# Refining a Minibinder Against the InsH N-Terminal Domain

The target is the transposase InsH N-terminal domain-containing protein from Bacteroidota.

Target sequence: MDFVSGINRDQIVMVDFEAKVETGSWARKIDLLVEALPISELGFNNSINKKGRPRYRSQDMLKLVLYGYRKKIFSNKQLEEACRINIEVIWLLRGLRPSISKISSFKRNNCKEITRINLFFLRLIKEMNLVDGKIIDTDSFKSRVSLNYKK

Starting binder, the first reference: NESDLEEIIEELIRYLESKIEKIKNPERKEEFKKELEKIKKEDNPKKKFVEALYLLEEVEEDKQ

Folding the sequences together gives this model.
Amino acid sequence: MDFVSGINRDQIVMVDFEAKVETGSWARKIDLLVEALPISELGFNNSINKKGRPRYRSQDMLKLVLYGYRKKIFSNKQLEEACRINIEVIWLLRGLRPSISKISSFKRNNCKEITRINLFFLRLIKEMNLVDGKIIDTDSFKSRVSLNYKK
Amino acid sequence: NESDLEEIIEELIRYLESKIEKIKNPERKEEFKKELEKIKKEDNPKKKFVEALYLLEEVEEDKQ
Repeated sequence: MDFVSGINRDQIVMVDFEAKVETGSWARKIDLLVEALPISELGFNNSINKKGRPRYRSQDMLKLVLYGYRKKIFSNKQLEEACRINIEVIWLLRGLRPSISKISSFKRNNCKEITRINLFFLRLIKEMNLVDGKIIDTDSFKSRVSLNYKK
Repeated sequence: NESDLEEIIEELIRYLESKIEKIKNPERKEEFKKELEKIKKEDNPKKKFVEALYLLEEVEEDKQ
């Protein structure tokens, strides 16, 4: 009787995050939505930091916070941890790892805007819960365009 | 992309029409209907979305 074996922990492996983030997941829905939004017109500030500190796009920070709301990850410490260990968050932020301080500042400085977008997202998803592929592509836009030209 | 934004706007407007029609206060209903019709005439998709988003916030607050 043989047991199922795991891999050797010393082994170097390639991890394909694209393959591990399921079609229709919250990560995919949030990515598509946020990339479609006119972020600068919604009150988010994408200004450049003069002191050479990392500058995260408001889109990326928004993706993280919205993902947190969907997965009930609310503390800045847990959000920062998710950027390090959560495959969906690593995929969603393309490996970006904002500090707890950056997450805290973003939430504080954009609280009204985040709340408004979250309300919109909840309503849009609730009213469209049956047709995931009409607005939010379950695959990339390239897959959507190449597979289905019709609405 | 712009195609996705236009689809989002279409769904948001459809949602707003449904919610505004269910408002019981006829004076508030008519005010929101007029605001939505102005939004529907906006040609700039980004401005149209932003205005519709603010209207959504107002409509949701009216329930309280």

Every structure and every outcome below is a computer model's judgement of the interface; nothing here was measured in a laboratory.

## 1. p.Glu11Phe

The first design changed one residue in the binder's helix 1. In the reference, Glu11 lay against Met128 of the target, an apolar neighbour that offered its charge no partner.

Predicted affinity rose, and this design became the new reference. Phe11 was modelled against the target's Phe120, Leu124 and Glu127. Nearby, the binder's Ile8 gained contact with the target's Phe141 and gave up Ile135. The likely reason is that a large aromatic side chain suits this mostly apolar patch better than a charged one.

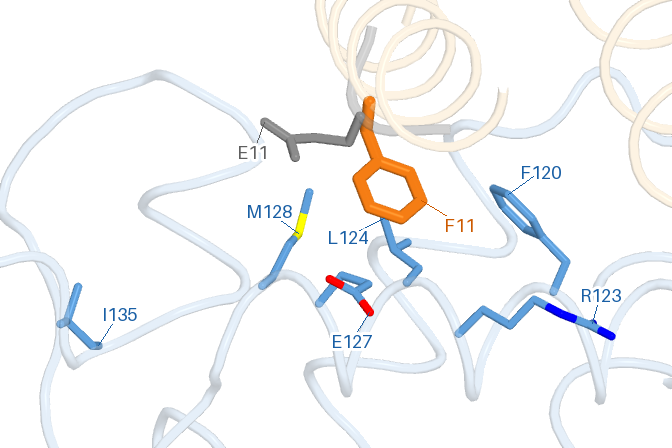
Close-up of p.Glu11Phe, with the old side chain in gray, the new one in orange and the target's Phe120, Arg123, Leu124, Glu127, Met128 and Ile135 in blue. The close-ups each come from a single predicted structure, whose polar contacts are dashed; the description keeps to bonds found in a majority of the models.

## 2. p.Phe49Glu/p.Glu60Gln

Both edits fell in helix 3 of the binder. Phe49 had sat among the target's Leu37, Pro38, Leu42 and Phe120, a thoroughly apolar setting. Glu60 had touched the target's Arg123 and formed a salt bridge with it.

The design scored far below the reference, which stayed in place. The model no longer settled on a placement it could trust, so there were no new contacts to read. One edit put a charge where the surroundings were greasy, and the other removed a charge that had an opposite partner. Either could plausibly hurt, and the pair does not show which mattered more.

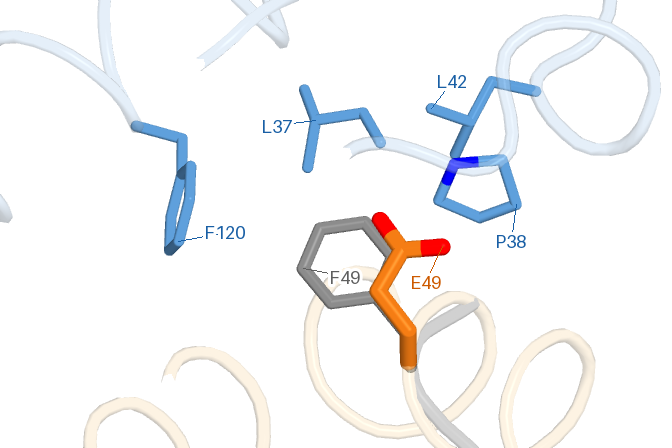
Close-up of p.Phe49Glu, laid onto the earlier design's pose, with the target's Leu37, Pro38, Leu42 and Phe120.

## 3. p.Ile8Met/p.Glu57Ala

Here one edit was in helix 1 and the other in helix 3. Ile8 of the reference touched Leu37, Phe120 and Phe141 on the target, while Glu57 held a salt bridge with the target's Arg116.

Computed binding was essentially unchanged, and the edits were not carried forward. Met8 rested against the target's Ala36 and Phe120. Ala57 still touched Arg116 but could no longer pair with its charge. Elsewhere in the binder, Phe11 reached the target's Arg123, Tyr15 hydrogen-bonded to that same arginine, and Leu56 met Leu119. These gains may have offset the lost salt bridge, though the contacts alone cannot prove it.

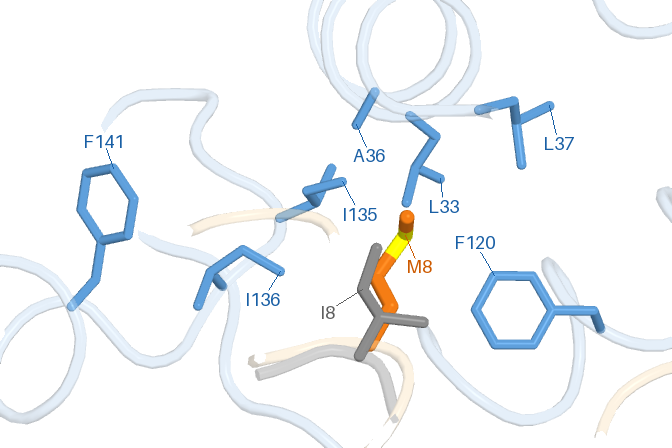
Close-up of p.Ile8Met, with the target's Leu33, Ala36, Leu37, Phe120, Ile135, Ile136 and Phe141.

## 4. p.Tyr15Glu/p.Lys46Asp

This design placed an acidic residue at two sites on the binder. Tyr15, in helix 1, had been in contact with Arg123 and Glu127 of the target. Lys46, in helix 3, had touched the target's Pro38 and Glu41, its positive charge close to an acidic neighbour.

The modelled interface deteriorated severely, and the reference was kept. Again the model offered no placement worth trusting. Each new acid would have had a target glutamate nearby, so repulsion between like charges is a reasonable suspect. How much each edit contributed cannot be told from the pair.

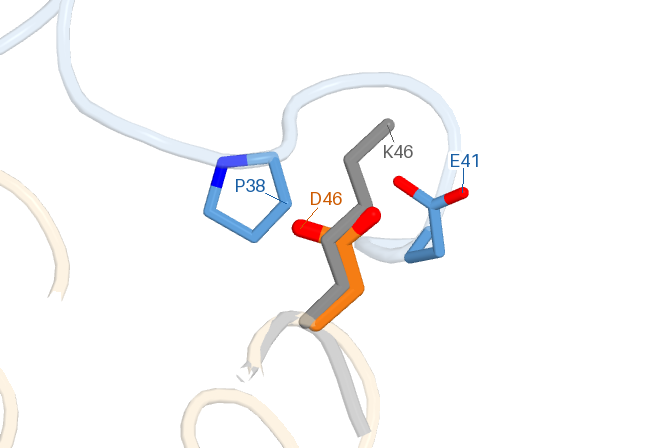
Close-up of p.Lys46Asp, laid onto the earlier design's pose, with the target's Pro38 and Glu41.

## 5. p.Glu57Ala

Now the helix 3 edit from the third design was tried by itself. In the reference, Glu57 of the binder paired with the target's Arg116 through a salt bridge.

The result was a large predicted loss, so the edit was dropped. No dependable placement emerged. Alanine carries no charge, which leaves Arg116 without its acidic partner, and that probably accounts for part of the drop. Yet the same edit had cost nothing overall when Met8 came with it. The contacts do not explain this difference, so the importance of Glu57 is likely but not settled.

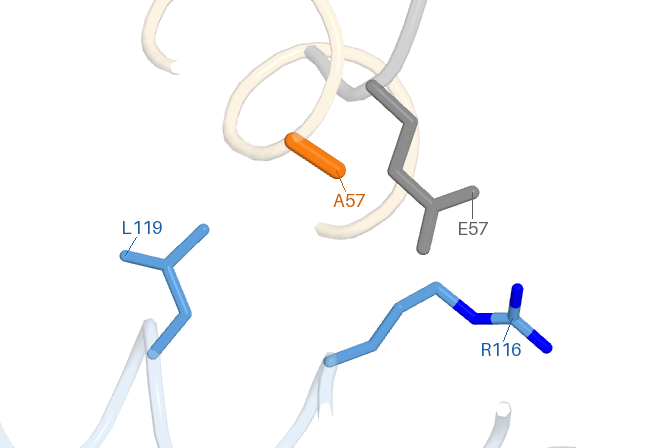
Close-up of p.Glu57Ala, with the target's Arg116 and Leu119.

## 6. p.Leu5Val/p.Leu12Ile

Two leucines of the binder's helix 1 were exchanged for other apolar residues. Leu5 had touched the target's Pro38, and Leu12 the target's Phe120.

Predicted affinity fell steeply, and the reference stood. The model lost confidence in where the binder sat. Valine is smaller than leucine, while isoleucine is the same size but differently branched, so a poorer fit is conceivable. Such mild edits do not obviously account for so large a drop, and their separate effects remain unknown.

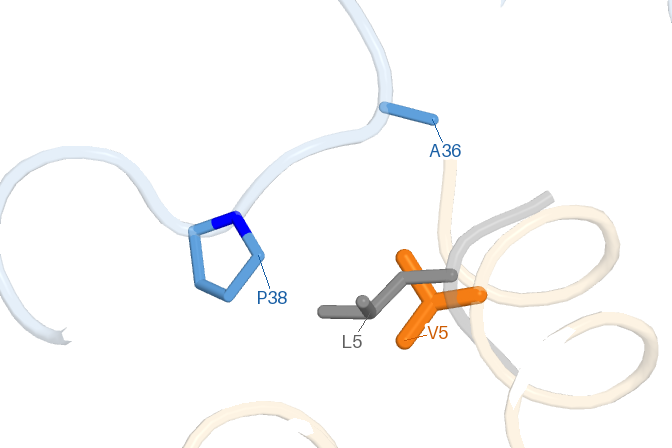
Close-up of p.Leu5Val, with the target's Ala36 and Pro38.

## 7. p.Ile8Tyr/p.Arg14Ala

Both edits were in helix 1. The reference's Ile8 touched the target's Leu37, Phe120 and Phe141; Arg14 had no lasting contact with the target.

This design scored above the reference and replaced it. Tyr8 was modelled against Leu33, Ala36 and Phe120 of the target, and Ala14, like the arginine before it, made no steady contact. Phe11 now touched the target's Arg123, Tyr15 hydrogen-bonded to it, and Leu56 met Leu119. A broader aromatic side chain at position 8 may suit the apolar surface there, but the two edits arrived together and the gain cannot be assigned to either.

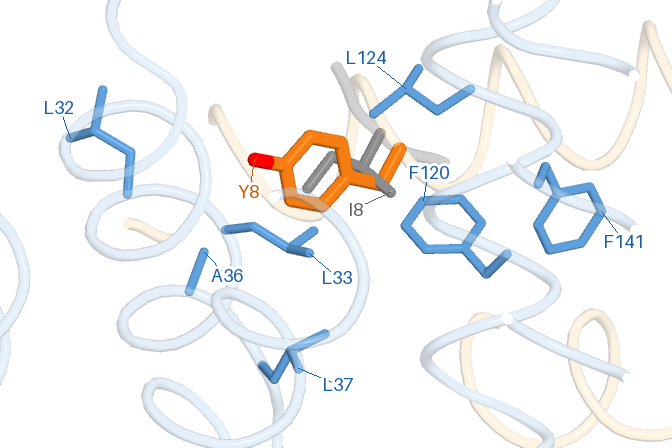
Close-up of p.Ile8Tyr, with the target's Leu32, Leu33, Ala36, Leu37, Phe120, Leu124 and Phe141.

## 8. p.Phe11Trp/p.Leu12Tyr

Two neighbouring residues of helix 1 were enlarged. Phe11 had been touching Phe120, Arg123, Leu124 and Glu127 of the target, and Leu12 had been touching Phe120.

Computed binding went down sharply, and neither edit was kept. On paper the direct contacts looked intact: Trp11 held all four of its predecessor's and added Val145, while Tyr12 stayed on Phe120. The losses appeared around them. Tyr15 no longer hydrogen-bonded to Arg123, Leu56 moved from Leu119 to Arg123, and Glu60 lost its contact with Leu119. The added bulk may have disturbed the fit of these neighbours.

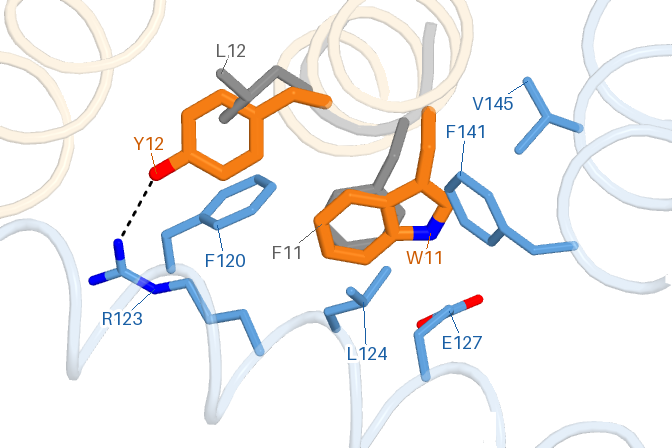
Close-up of p.Phe11Trp/p.Leu12Tyr, with the old binder laid onto the new pose and the target's Phe120, Arg123, Leu124, Glu127, Phe141 and Val145.

## 9. p.Glu60Lys

A single edit reversed a charge in helix 3. Glu60 of the reference touched the target's Leu119 and formed a salt bridge with its Arg123.

The design scored far below the reference, which remained unchanged. Lys60 ended up close to Arg123, positive beside positive, and the binder's Leu56 lost Leu119. Because this edit stood alone, the drop belongs to it, and swapping attraction for repulsion is the simplest explanation.

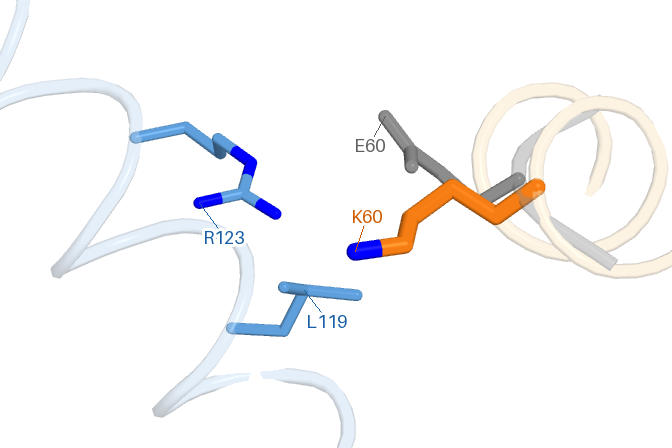
Close-up of p.Glu60Lys, with the old binder laid onto the new pose and the target's Leu119 and Arg123.

## 10. p.Phe11Tyr/p.Leu53Tyr

One tyrosine entered helix 1 and another helix 3. Phe11 had touched the target's Phe120, Arg123, Leu124 and Glu127; Leu53 had touched Arg116 and Phe120.

A large predicted loss followed, and the reference held. The whole binder shifted in the model. Tyr11 now met Glu127, Met128 and Val131 and hydrogen-bonded to Asp132, while Tyr53 met Leu37, Leu42 and Phe120 and hydrogen-bonded to Arg116. Leu5 gained Leu32 and Ala36, and Tyr8 gained Lys29 but left Phe120. Tyr15 lost its hydrogen bond to Arg123, and Lys46 its contact with Pro38. The extra size and polarity probably fitted the original arrangement poorly, and new hydrogen bonds did not make up for it.

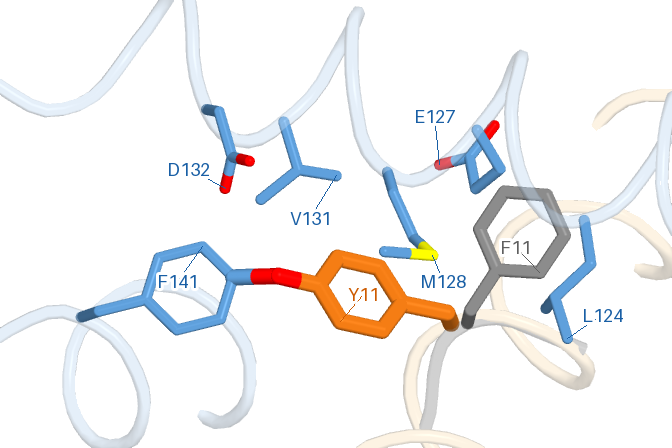
Close-up of p.Phe11Tyr, with the old binder laid onto the new pose and the target's Leu124, Glu127, Met128, Val131, Asp132 and Phe141.

## 11. p.Leu12Gln/p.Leu56Phe

Leu12, in helix 1, touched the target's Phe120. Leu56, in helix 3, touched Leu119 and Phe120.

Predicted affinity dropped heavily, and the design was set aside. Gln12 remained against Phe120, but Phe56 touched only Arg123. Tyr15 lost its hydrogen bond to Arg123, and Glu60 its contact with Leu119. A polar amide is a poor match for an aromatic ring such as Phe120, which may be part of the reason; the pair leaves the role of Phe56 open.

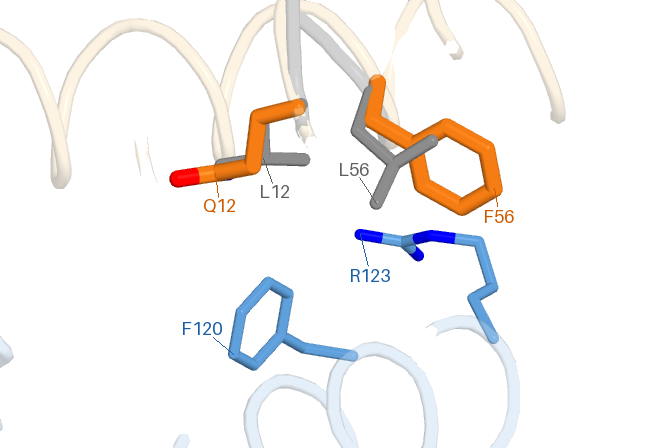
Close-up of p.Leu56Phe/p.Leu12Gln, with the old binder laid onto the new pose and the target's Phe120 and Arg123.

## 12. p.Asp4Val/p.Leu12Phe

Both edits lay in helix 1. Asp4 came only marginally close to the target's Ala36, and Leu12 sat against Phe120.

The modelled interface was judged much poorer, so the reference did not change. Val4 made fuller contact, with Leu32 and Ala36, and Phe12 kept Phe120. Tyr8 even gained a hydrogen bond to the backbone of the target's Leu33. The one listed loss was Leu53 leaving Phe120, perhaps because the bulkier Phe12 crowded it. That is thin evidence for so large a fall, and the contacts do not fully explain it.

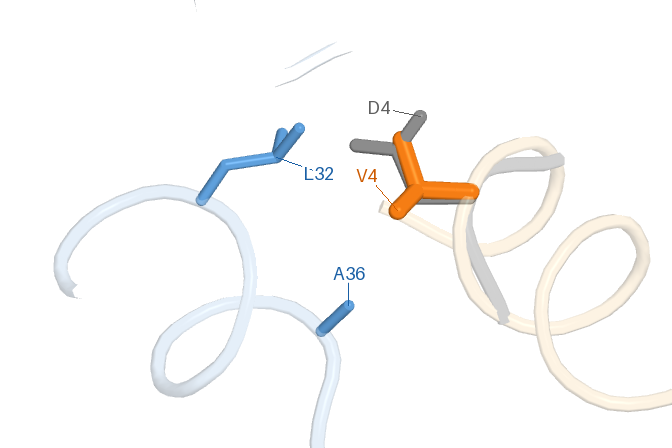
Close-up of p.Asp4Val, with the old binder laid onto the new pose and the target's Leu32 and Ala36.

## 13. p.Leu56Ala

This edit trimmed one helix 3 side chain. Leu56 of the reference touched the target's Leu119 and Phe120.

Computed binding went down, clearly though less drastically than in the preceding design, and leucine was retained. Ala56 had only a marginal contact with Arg123. Around it, Tyr15 lost Glu127, Glu57 lost its packing against Arg116, and Glu60 lost Leu119. Alanine is probably too small to fill the space beside Leu119 and Phe120.

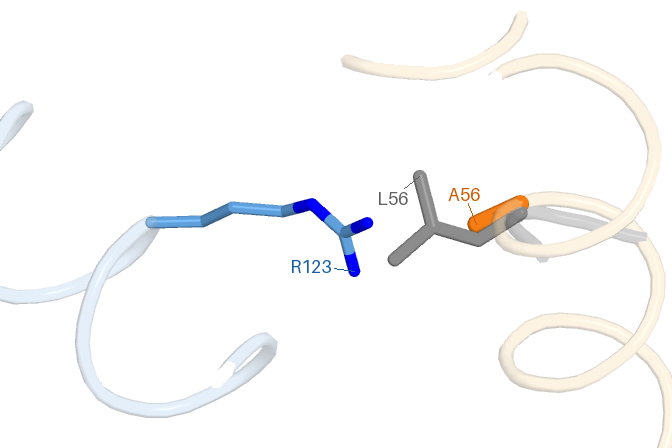
Close-up of p.Leu56Ala, with the old binder laid onto the new pose and the target's Arg123.

## 14. p.Glu10Ala/p.Leu56Phe

Phe56 returned, this time with a different companion. Glu10, in helix 1, had no steady contact with the target, while Leu56 again started out against Leu119 and Phe120.

There was a predicted gain, and this design became the reference. Phe56 kept both of leucine's contacts and added Arg123; Ala10 touched nothing on the target. A larger aromatic side chain plausibly covers more of this surface. Still, Glu10Ala came with it, so the credit is shared. The contrast with the eleventh design hints that Gln12 was the harmful partner there, without proving it.

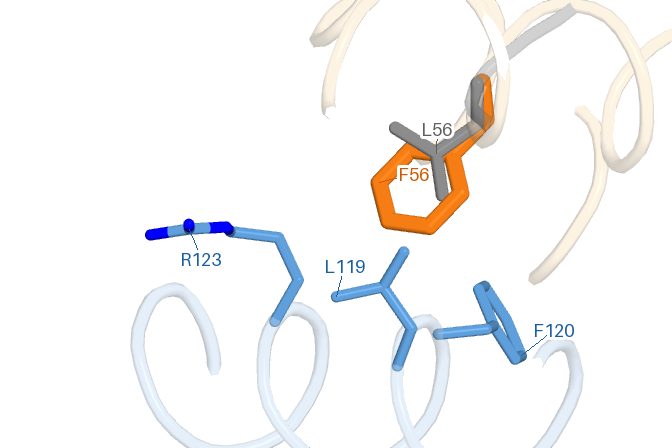
Close-up of p.Leu56Phe, with the old binder laid onto the new pose and the target's Leu119, Phe120 and Arg123.

## 15. p.Lys46Asp/p.Tyr54Glu

Two helix 3 residues were made acidic. Lys46 touched Pro38 and Glu41 of the target, and Tyr54 lay against Arg116.

The design scored below the reference by a clear margin and was not adopted. Asp46 stayed near Pro38 and Glu41, now with like charges facing each other. Glu54 kept only a faint contact with Arg116, despite its opposite charge. Repulsion at Glu41 and lost contact at Arg116 may both have counted, in unknown shares.

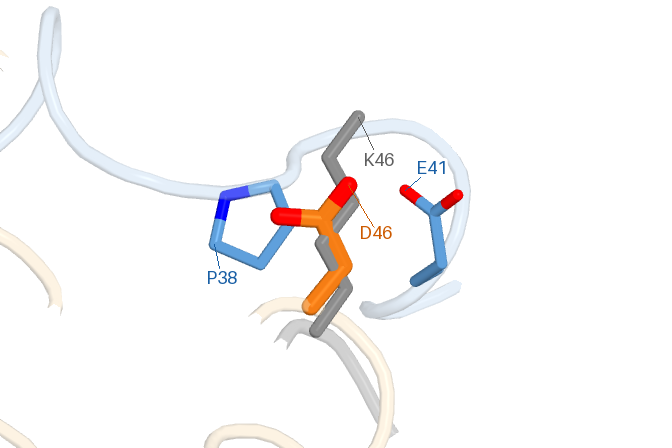
Close-up of p.Lys46Asp, with the target's Pro38 and Glu41.

## 16. p.Glu6Leu/p.Lys34Arg

The edits were in helix 1 and helix 2. Neither Glu6 nor Lys34 had a steady contact with the target.

The prediction barely moved, and the reference was kept. Leu6 and Arg34 likewise made no steady contact, which fits the flat result.

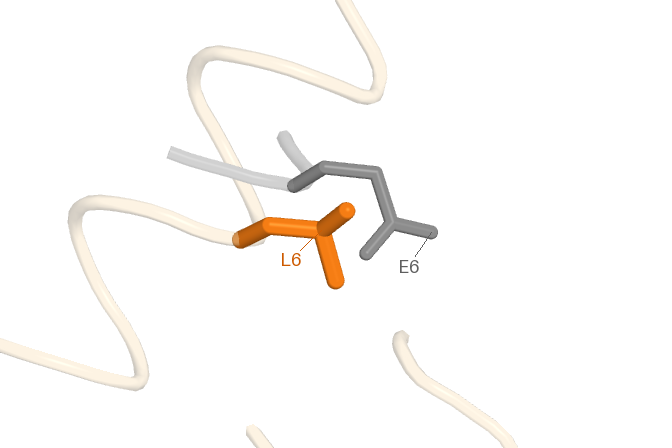
Close-up of p.Glu6Leu, where no target residue is close enough to be drawn.

## The best design

The fourteenth design, with Ala10 and Phe56, finished as the overall best. It also carried Phe11, Tyr8 and Ala14 from earlier steps, and it was predicted to be far better than the starting binder.

Final binder: NESDLEEYIAFLIAYLESKIEKIKNPERKEEFKKELEKIKKEDNPKKKFVEALYLFEEVEEDKQ

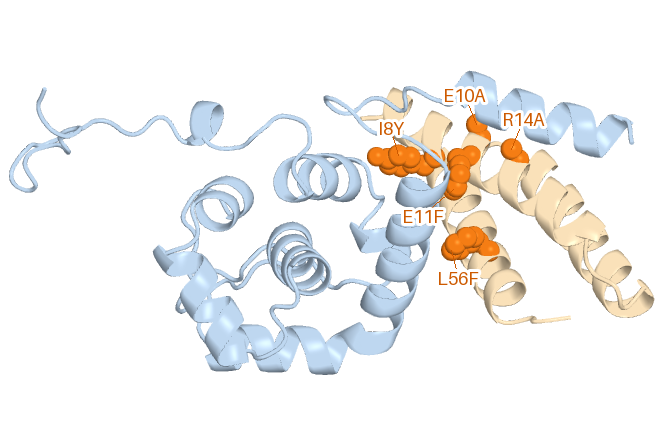
The whole final complex, with the target in pale blue, the binder in pale orange and the side chains that differ from the start shown as orange spheres.

## What this target wants from a binder

The predictions favor an apolar, partly aromatic face centred on the target's Phe120. Position 11 is the best supported: phenylalanine alone brought a gain over glutamate, while tryptophan and tyrosine accompanied large losses, each in a pair. Tyrosine at position 8 and phenylalanine at position 56 look favorable, although each arrived with a second edit. Alanine at 56, tested alone, was too little.

Leucine is the prudent choice at position 12, since isoleucine, tyrosine, glutamine and phenylalanine all came with steep falls, though never alone. Phe49 is best left in its apolar pocket, with the same caution about paired edits.

Charge should complement the target. An acid at position 60 suits Arg123, and reversing it was costly on its own. Glu57 probably helps at Arg116, despite the mixed evidence. Lys46 suits the area around Glu41, where aspartate twice accompanied a loss. What to avoid, then, is acid beside Glu41, positive charge beside Arg123, and charge within the apolar pocket. Edits that touch nothing, as at positions 6 and 34, promise little.